The target is the ribonuclease P protein component from Burkholderiaceae.

Target sequence: MKSSRIAELLKTRPATNGCWALYLEASINQQQPELGLAIAKKLAKRAVDRNKLKRLSRELIKSPAFGSKRDCVVKLRQAIGKNTQGKLRKHEQNTLRERLMELVHAAN

Starting antibody Fv, numbered sequentially along each chain: VH: QVQLLQSGAELVRPGASVTLSCKASGYTFTDYQIHWVKQTPVRGLDWIGAFNPFINSPASNQKVKGRAILTADKSSSTAYMELRSLTSEDSAVYYCTRYTTQNGMDVWGTGTTVTVSS VL: DVLMTQTPLSLPVSLGGQASISCRSSQSLLFSPSNKNREWYLQKPGQSPKLLIYKASNRASGVPDRFSGSGSGTDFTLKISRVETEDLGVYYCFQLLFFTATFGGGTKLEIK

Backbone model:
């Protein structure tokens, strides 16, 4: 997704919980829906952890349960690794997956 | 009239592959996913997988992962399921159906019977 | 894997009577009380399946109001009031999750 489109979506009203914000708008010009990711370094300091969260988000958007003709920006709202020295562990990754799944289901 | 037209019955040997087709008409093909559903008398309906022609993305049941290849041709509005390494347990009726999260599986094909015998 | 336990397997009813069919998922979206990825399908003898209920409680086009869907969490129910001969067949519940979908084992509705 182009940076200008991400900026447009970030100005809209998201679906949110403590962990995530999900921004959705109809795709421009009937094009394939695009995914933008907003995973700030200040919230996820390690690149390997940011990449895990990006992969998670891309997997969810490909799901039949998402199935939308909408462009989507997924934004991380909460710092990860508060009790693990800034590292994303499996339990926290599973929790973040569940919290994102909640927003995707609600958006249907 | 919205329709999903499925290919005819298949008689195949164990170990072979089969490709089933599902031709859509009467709607914009890329507006809906195509889902594939297996039916046997013992198990009833069993979800195989789905293909989203809008994003060119497949998903499938873990039980058939690597054996079921789901594709589509947008120019002919036709979805395909190739099922490889067939066994007698693959003998079934296979349905295609269109799907969105907003409408469910609201239109179904008439089914294709696959018989796997030696 | 997600299992759907559908009960009963066979349901004899009188014409004009009521029927109730239940499904329980082995996995719930416990983090979301508004789980709306629940559908009901009817397969009449010799026909393809047909959608009855989507989004847990919405009737598909042409489905009479004597069909109703309800439920929350892991459990959901289809109720049929004033059963008619056209209602005969096998009923299936369905749940779509992110990476998989599951049908229930089916309920054969019979007129006794």
């Amino acid at each position: 997704m182009k940076s200008s489109r991400i900026a447009e979506l970030l100005k809209t009203r998201p679906a949110t919980n403590g962990c995530w914000a999900l921004y959705l708008e109809a795709s421009i010009n009937q094009q394939q829906p695009e995914l933008g990711l907003a995973i700030a370094k200040k919230l996820a300091k390690r690149a390997v952890d940011r990449n895990k969260l990006k992969r998670l988000s891309r997997e969810l958007i490909k799901s039949p349960a998402f199935g939308s003709k909408r462009d989507c920006v997924v934004k991380l709202r909460q710092a990860i690794g508060k009790n693990t020295q800034g590292k994303l562990r499996k339990h926290e990754q599973n929790t973040l997956r569940e919290r994102l799944m909640e927003l995707v289901h609600a958006a249907n | 009239q919205v329709q999903l037209l499925q290919s005819g019955a298949e008689l195949v040997r164990p170990g072979a592959s089969v490709t089933l087709s599902c031709k859509a008409s009467g709607y914009t093909f890329t507006d809906y996913q195509i889902h594939w559903v297996k039916q046997t008398p013992v198990r009833g309906l069993d979800w195989i997988g789905a293909f989203n022609p809008f994003i060119n993305s497949p998903a499938s049941n873990q039980k058939v992962k690597g054996r079921a290849i789901l594709t589509a041709d947008k120019s002919s509005s036709t979805a395909y399921m190739e099922l490889r390494s067939l066994t007698s347990e693959d003998s079934a009726v296979y349905y295609c159906t269109r799907y969105t999260t907003q409408n469910g599986m609201d239109v179904w094909g008439t089914g294709t019977t696959v018989t796997v015998s030696s | 894997d997600v299992l759907m336990t559908q009960t009963p397997l066979s349901l004899p009813v009188s014409l004009g009577g009521q029927a109730s069919i239940s499904c329980r998922s082995s996995q719930s979206l416990l983090f979301s009380p508004s789980n709306k990825n629940r559908e009901w399908y009817l397969q009449k003898p010799g026909q393809s399946p047909k959608l009855l209920i989507y989004k847990a409680s919405n009737r598909a086009s042409g489905v009479p109001d004597r069909f109703s869907g309800s439920g929350s969490g892991t459990d959901f129910t289809l109720k049929i009031s004033r059963v008619e001969t056209e209602d005969l067949g096998v009923y299936y519940c369905f749940q779509l999750l992110f990476f998989t979908a599951t049908f229930g084992g089916g309920t054969k509705l019979e007129i006794k």

The structures and effects described here are predicted by a structural model, so they are plausible but have not been measured.

## Variant 1

Heavy-chain F54→A, heavy-chain Y99→F and light-chain L97→F together are predicted to boost binding. In CDR-H2, heavy-chain F54 lies against target Q32, P33 and K69, with a backbone hydrogen bond to Q32, whereas alanine only grazes Q32 and P33. In CDR-L3, light-chain F97 reaches target H105, a suitable partner for an aromatic ring. Heavy-chain position 99 just brushes target P64 either way.

Light-chain S32 and K36 also gain hydrogen bonds to the target's C-terminal end. Better contact there may outweigh the lost ring, though no single substitution can take the credit. All three carry forward as the running best.

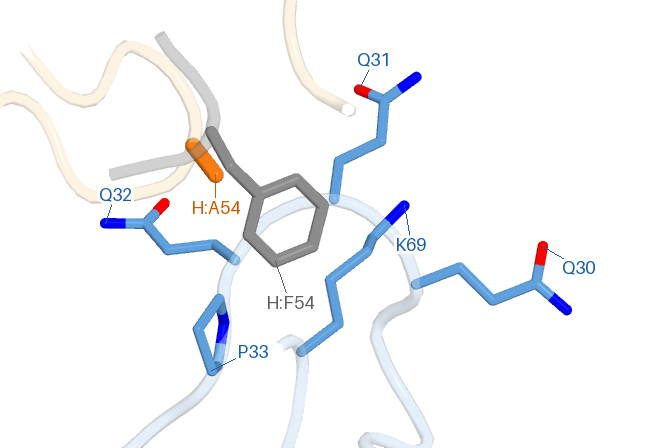
Heavy-chain F54→A beside target Q32, P33 and K69, with the old side chain gray, the new one orange and target residues blue. In every panel, a dashed line is a polar contact in that particular model; only those that persist from model to model count as bonds in the text.

## Variant 2

With heavy-chain S57→W, light-chain L96→I and light-chain F98→N, predicted affinity falls sharply. Light-chain F98, in CDR-L3, covers a largely hydrophobic patch formed by target L60, M101, V104 and H105. Asparagine keeps the backbone hydrogen bond to target S63, but of that patch it reaches only M101.

Putting a small polar group there is the likeliest cause, since light-chain I96 still meets target P64 and A65, and heavy-chain W57 adds contact with target K62.

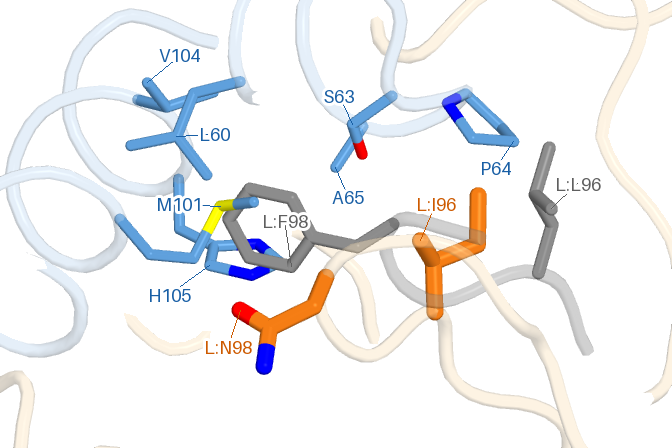
Light-chain F98→N and L96→I with target L60, P64, A65, M101, V104 and H105.

## Variant 3

Heavy-chain T101→M, in CDR-H3, comes out behind in the prediction. Both side chains touch target A65, so the extra length finds no new partner. Meanwhile light-chain F31 loses target E102, and light-chain S32 loses its hydrogen bond to target H105. The longer side chain may nudge the complex enough to loosen CDR-L1.

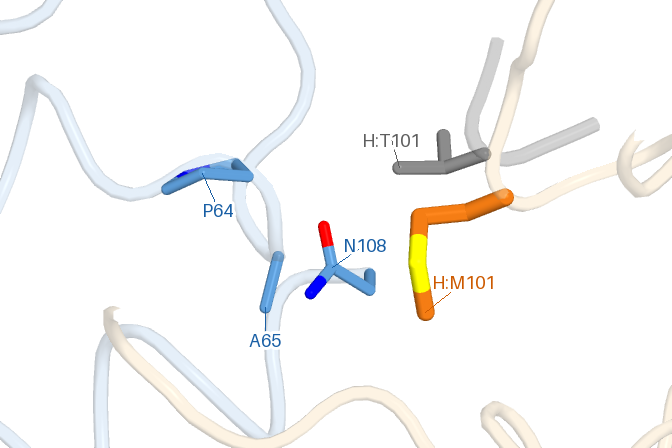
Heavy-chain T101→M near target P64, A65 and N108.

## Variant 4

Pairing heavy-chain T101→L with light-chain F99→M is predicted to diminish binding greatly. The model cannot place this variant reliably, so its new contacts are unknown. In the running best, heavy-chain T101 meets target A65, and light-chain F99 in CDR-L3 spreads across target E59, K62, S63 and P64. A flexible methionine may replace that flat ring poorly, but the leucine could also be responsible.

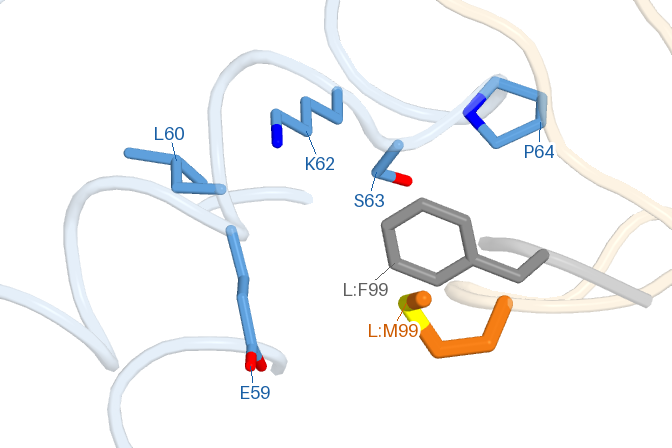
Light-chain F99→M with target E59, L60, K62, S63 and P64.

## Variant 5

Predicted affinity falls with heavy-chain I55→N, light-chain F31→Y and light-chain F98→L. Each position gives up some packing. Heavy-chain N55 hardly reaches target K62, and light-chain Y31 in CDR-L1 loses target M101 and only skims E102. Light-chain L98 keeps target M101 and the S63 backbone bond but lets go of L60, V104 and H105. The losses are too widely spread to blame on one substitution.

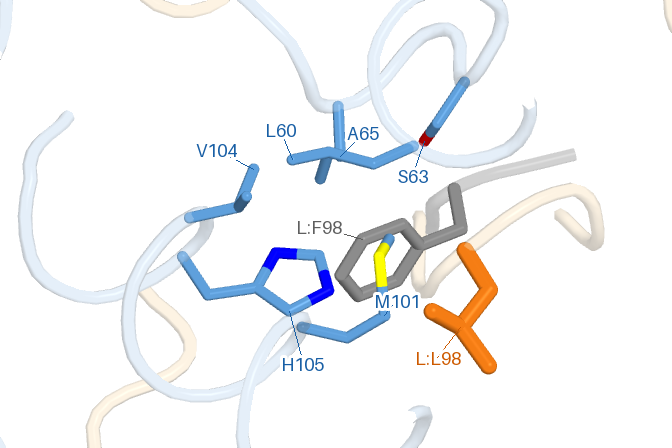
Light-chain F98→L facing target L60, S63, M101, V104 and H105.

## Variant 6

The combination of heavy-chain I55→R and light-chain S32→K comes out ahead in the prediction. Where isoleucine rests on target K62, heavy-chain R55 extends from CDR-H2 along target P33 and F66 and hydrogen-bonds to the backbone of S68 and R70. Arginine suits such a loop because its long stem can pack while its tip donates to exposed carbonyls.

Light-chain K32 loses the backbone bond to target H105, so the arginine is the more likely source of the gain. Both substitutions join the running best.

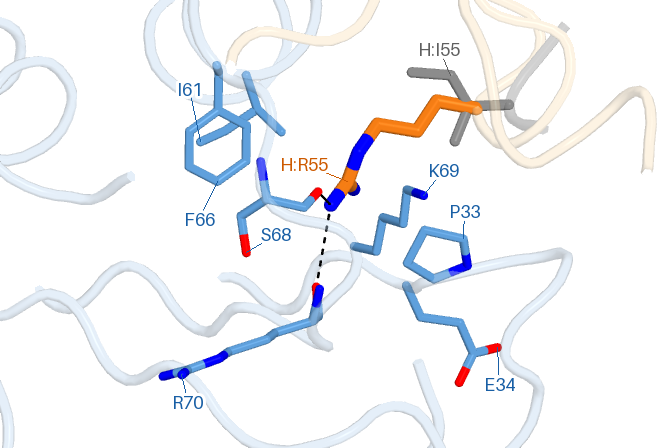
Heavy-chain I55→R among target P33, F66, S68 and R70.

## Variant 7

Heavy-chain S57→T, light-chain F31→E and light-chain L96→Y leave the design far behind in the prediction. No dependable binding geometry emerges, so only the old contacts offer clues. Light-chain F31 sits on target M101 and E102, where glutamate would remove a hydrophobic ring and bring like charges together. Tyrosine may also be too bulky for light-chain L96's place against target P64 and A65. Heavy-chain S57 touches target K62, and the threonine's effect there is unknown.

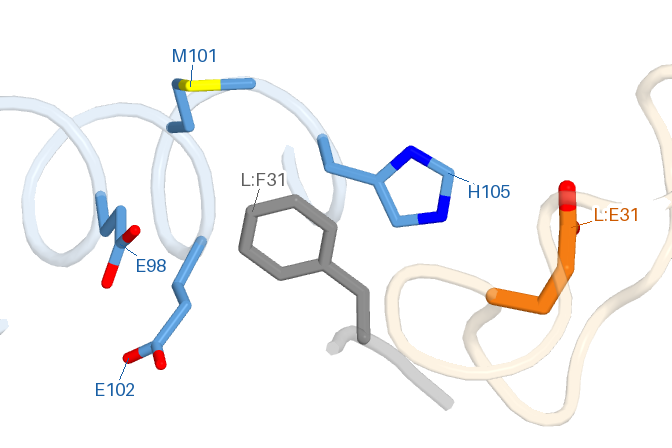
Light-chain F31→E, overlaid on the earlier design's pose, near target E98, M101, E102 and H105.

## Variant 8

For heavy-chain S57→K with light-chain F99→Y, predicted affinity falls steeply. Again the model finds no trustworthy placement. Heavy-chain S57 lies against target K62, so a lysine might be repelled. Light-chain F99 fits along target E59, L60 and K62 through P64, where an added hydroxyl might lack room or a partner. Either could account for the result.

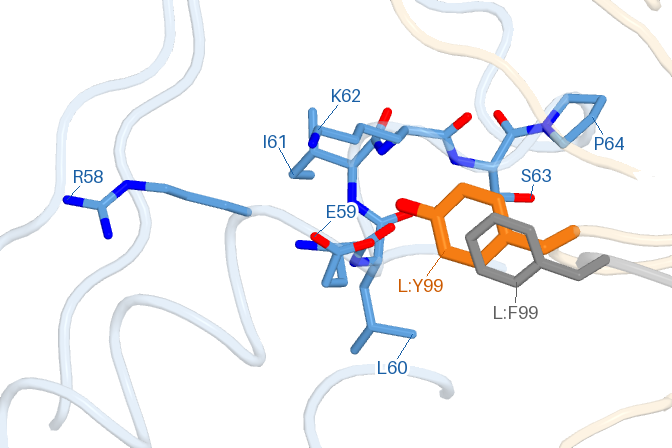
Light-chain F99→Y, superimposed on the earlier design's pose, beside target residues R58 through P64.

## Variant 9

Combining heavy-chain D31→Y, heavy-chain T101→I and light-chain F99→S is predicted to diminish binding severely. Light-chain S99 makes no lasting contact with the stretch that phenylalanine covers, and light-chain F31 comes away from target M101 and E102. In CDR-H1, heavy-chain Y31 packs against target K69 but loses the backbone hydrogen bond and negative charge of D31. Heavy-chain I101 keeps target A65 and trades G67 for N108. The missing light-chain ring is the clearest suspect.

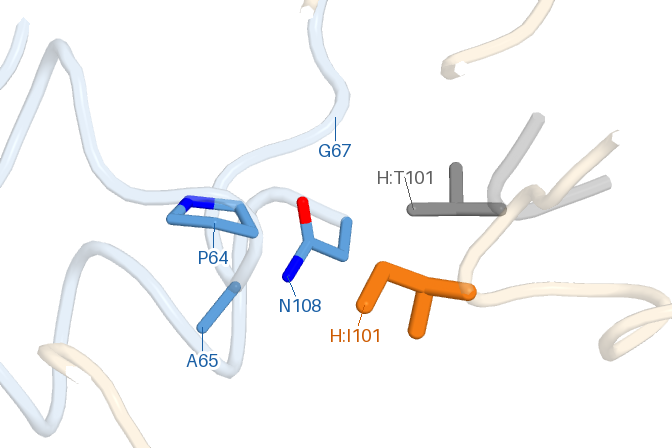
Heavy-chain T101→I with target P64, A65, G67 and N108.

## Variant 10

Light-chain N37→F, in CDR-L1, is predicted to boost binding. Asparagine scarcely reaches target A65, while phenylalanine packs against both A65 and H105. The ring probably fills an underused space between the target's loop and its C-terminal helix.

Elsewhere, heavy-chain Q102 gains a hydrogen bond to target N108 and heavy-chain R55 reaches target I61, although light-chain F99 slips off target K62 and P64. This single substitution is kept in the running best.

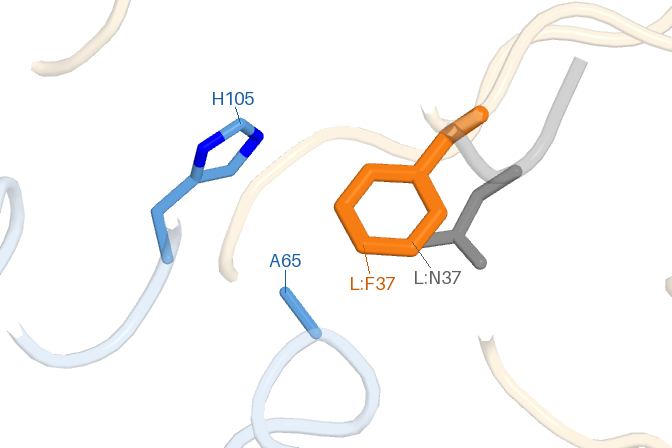
Light-chain N37→F next to target A65 and H105.

## Variant 11

With light-chain F98→L alone, predicted affinity falls. Leucine retains target M101, H105 and the backbone bond to S63, but loses L60 and V104. Several heavy-chain contacts disappear too. This isolates a substitution from variant 5 and suggests that hydrophobicity is not enough here: spanning both target helices seems to take the breadth of a ring.

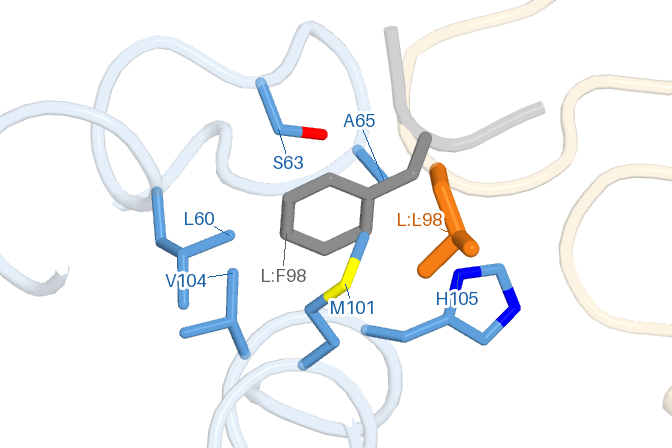
Light-chain F98→L amid target L60, S63, M101, V104 and H105.

## Variant 12

Heavy-chain Q102→R, in CDR-H3, leaves predicted binding essentially unchanged. The glutamine's hydrogen bond to target N108 disappears and arginine finds no stable partner, while heavy-chain S57 gains a bond to the backbone of target K62. Either these offset each other or the bond to the target's last residue matters little. The running best keeps glutamine.

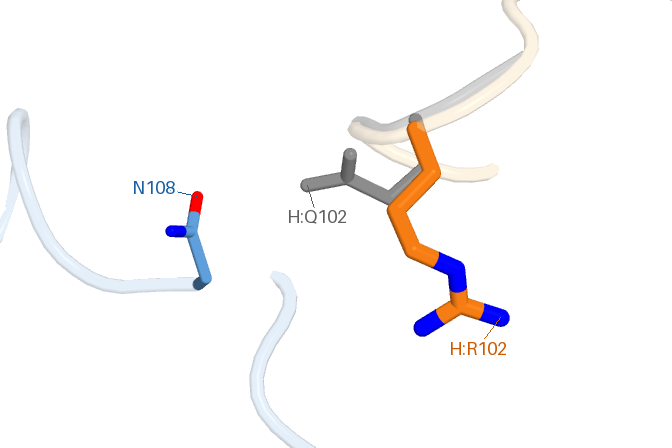
Heavy-chain Q102→R near target N108.

## Variant 13

The variant carrying heavy-chain T30→R, heavy-chain R55→K and light-chain F31→W comes out far behind in the prediction. Heavy-chain K55 bonds to the backbone of target I61 and F66, but loses arginine's packing and its bonds to S68 and R70. Charge alone probably cannot replace arginine's reach and broad tip.

Heavy-chain R30 swaps packing on target Q31 for a hydrogen bond to Q30. Light-chain W31 keeps target M101 and H105, yet nearby light-chain K36 loses its bonds to target A107 and N108, so the damage may be shared.

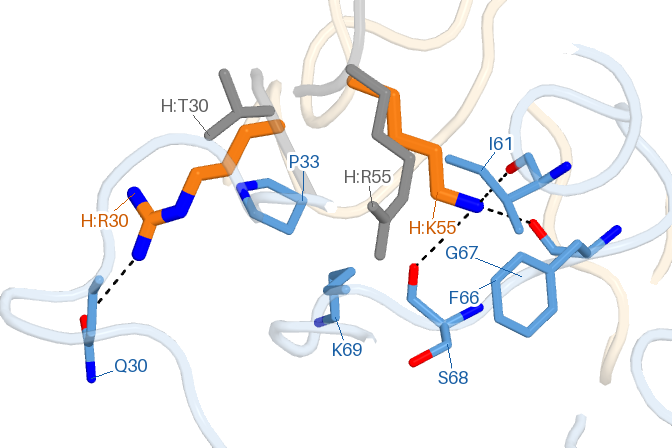
Heavy-chain R55→K and T30→R with target Q30, P33, I61, F66 and S68.

## Variant 14

Heavy-chain R55→W together with heavy-chain F99→Y is predicted to diminish binding. Tryptophan touches more of the target, adding E34, L35 and K62, and keeps the backbone bond to S68 while losing the one to R70. Heavy-chain Y99, the starting residue, remains marginal to target P64, and hydrogen bonds around target A107 and N108 rearrange. The contacts do not clearly explain the decline, though they show that wider contact need not improve a prediction.

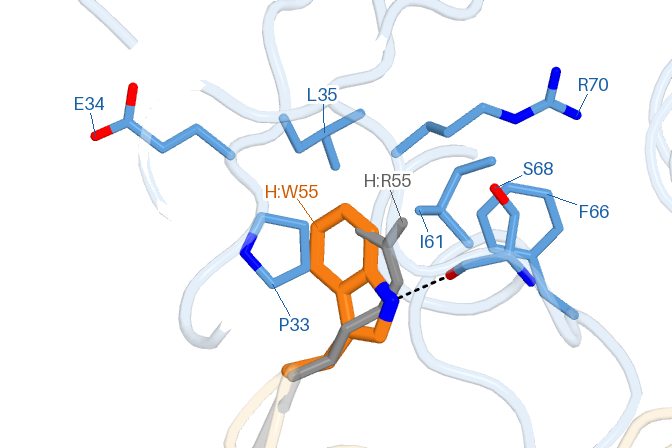
Heavy-chain R55→W against target P33, E34, L35, I61, F66, S68 and R70.

## Variant 15

Under heavy-chain Q102→H, light-chain F37→L and light-chain L96→M, predicted affinity falls a long way. Light-chain L37 still meets target A65 and H105, and light-chain M96 still meets target P64 and A65. Heavy-chain H102 loses the bond to target N108, but variant 12 tolerates that loss. Light-chain K36 also loses its bonds to the backbone of target H105 and A107, hinting at a poorer fit around CDR-L1, although the contacts only partly explain so large a drop.

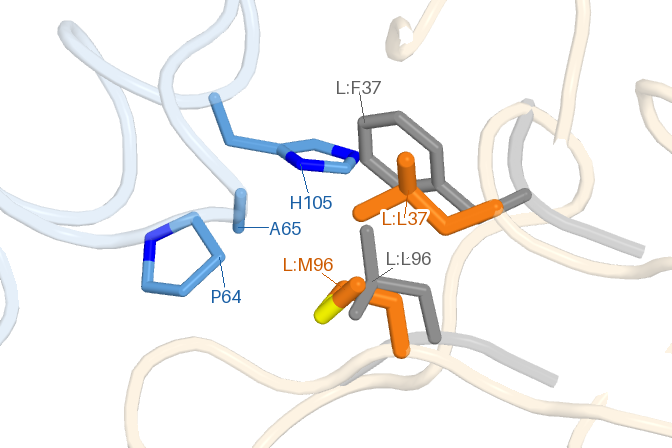
Light-chain L96→M and F37→L beside target P64, A65 and H105.

## What the predictions favor

The best design overall is variant 10, which comes out far ahead of the start in the prediction and has a confidently modelled interface. It carries heavy-chain F54→A, I55→R and Y99→F, plus light-chain S32→K, N37→F and L97→F.

Final sequence: VH: QVQLLQSGAELVRPGASVTLSCKASGYTFTDYQIHWVKQTPVRGLDWIGAFNPARNSPASNQKVKGRAILTADKSSSTAYMELRSLTSEDSAVYYCTRFTTQNGMDVWGTGTTVTVSS VL: DVLMTQTPLSLPVSLGGQASISCRSSQSLLFKPSNKFREWYLQKPGQSPKLLIYKASNRASGVPDRFSGSGSGTDFTLKISRVETEDLGVYYCFQLFFFTATFGGGTKLEIK

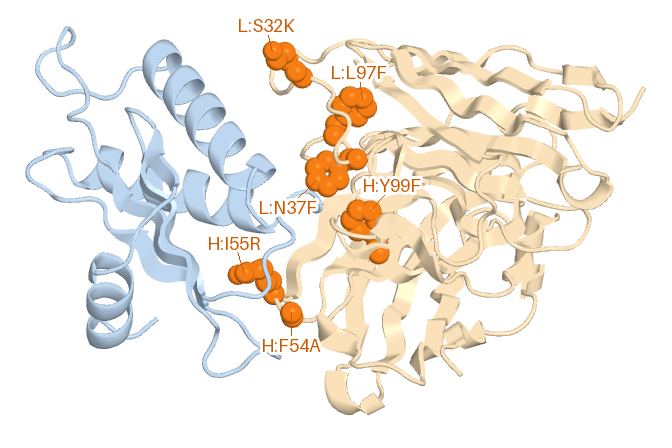
The final complex, with the target pale blue, the binder pale orange and side chains that differ from the start as orange spheres.

On the light chain, the predictions favor phenylalanines against the target's helices and the adjoining loop. Single substitutions give the firmest support for light-chain F98, across target L60, M101, V104 and H105, and light-chain F37, on target A65 and H105. Light-chain F31 on target M101 and H105, F99 on target E59, L60 and S63, and L96 on target P64 and A65 also look worth keeping, although they are only ever replaced in combinations. Light-chain K36 supplies hydrogen bonds to the target's C-terminus.

On the heavy chain, the predictions favor polar partners for the target's loops: R55 bonding to the backbone of target S68 and R70, D31 forming a salt bridge with target K69, and Q33 bonding to the backbone of target P64. Compact residues appear to suit heavy-chain positions 57 and 101, while position 102 tolerates glutamine or arginine.

The predictions argue against shrinking the light-chain rings or making them polar, enlarging heavy-chain T101, and replacing heavy-chain R55 with charge or bulk alone. More tentatively, they disfavor placing like charges beside target K62 or E102.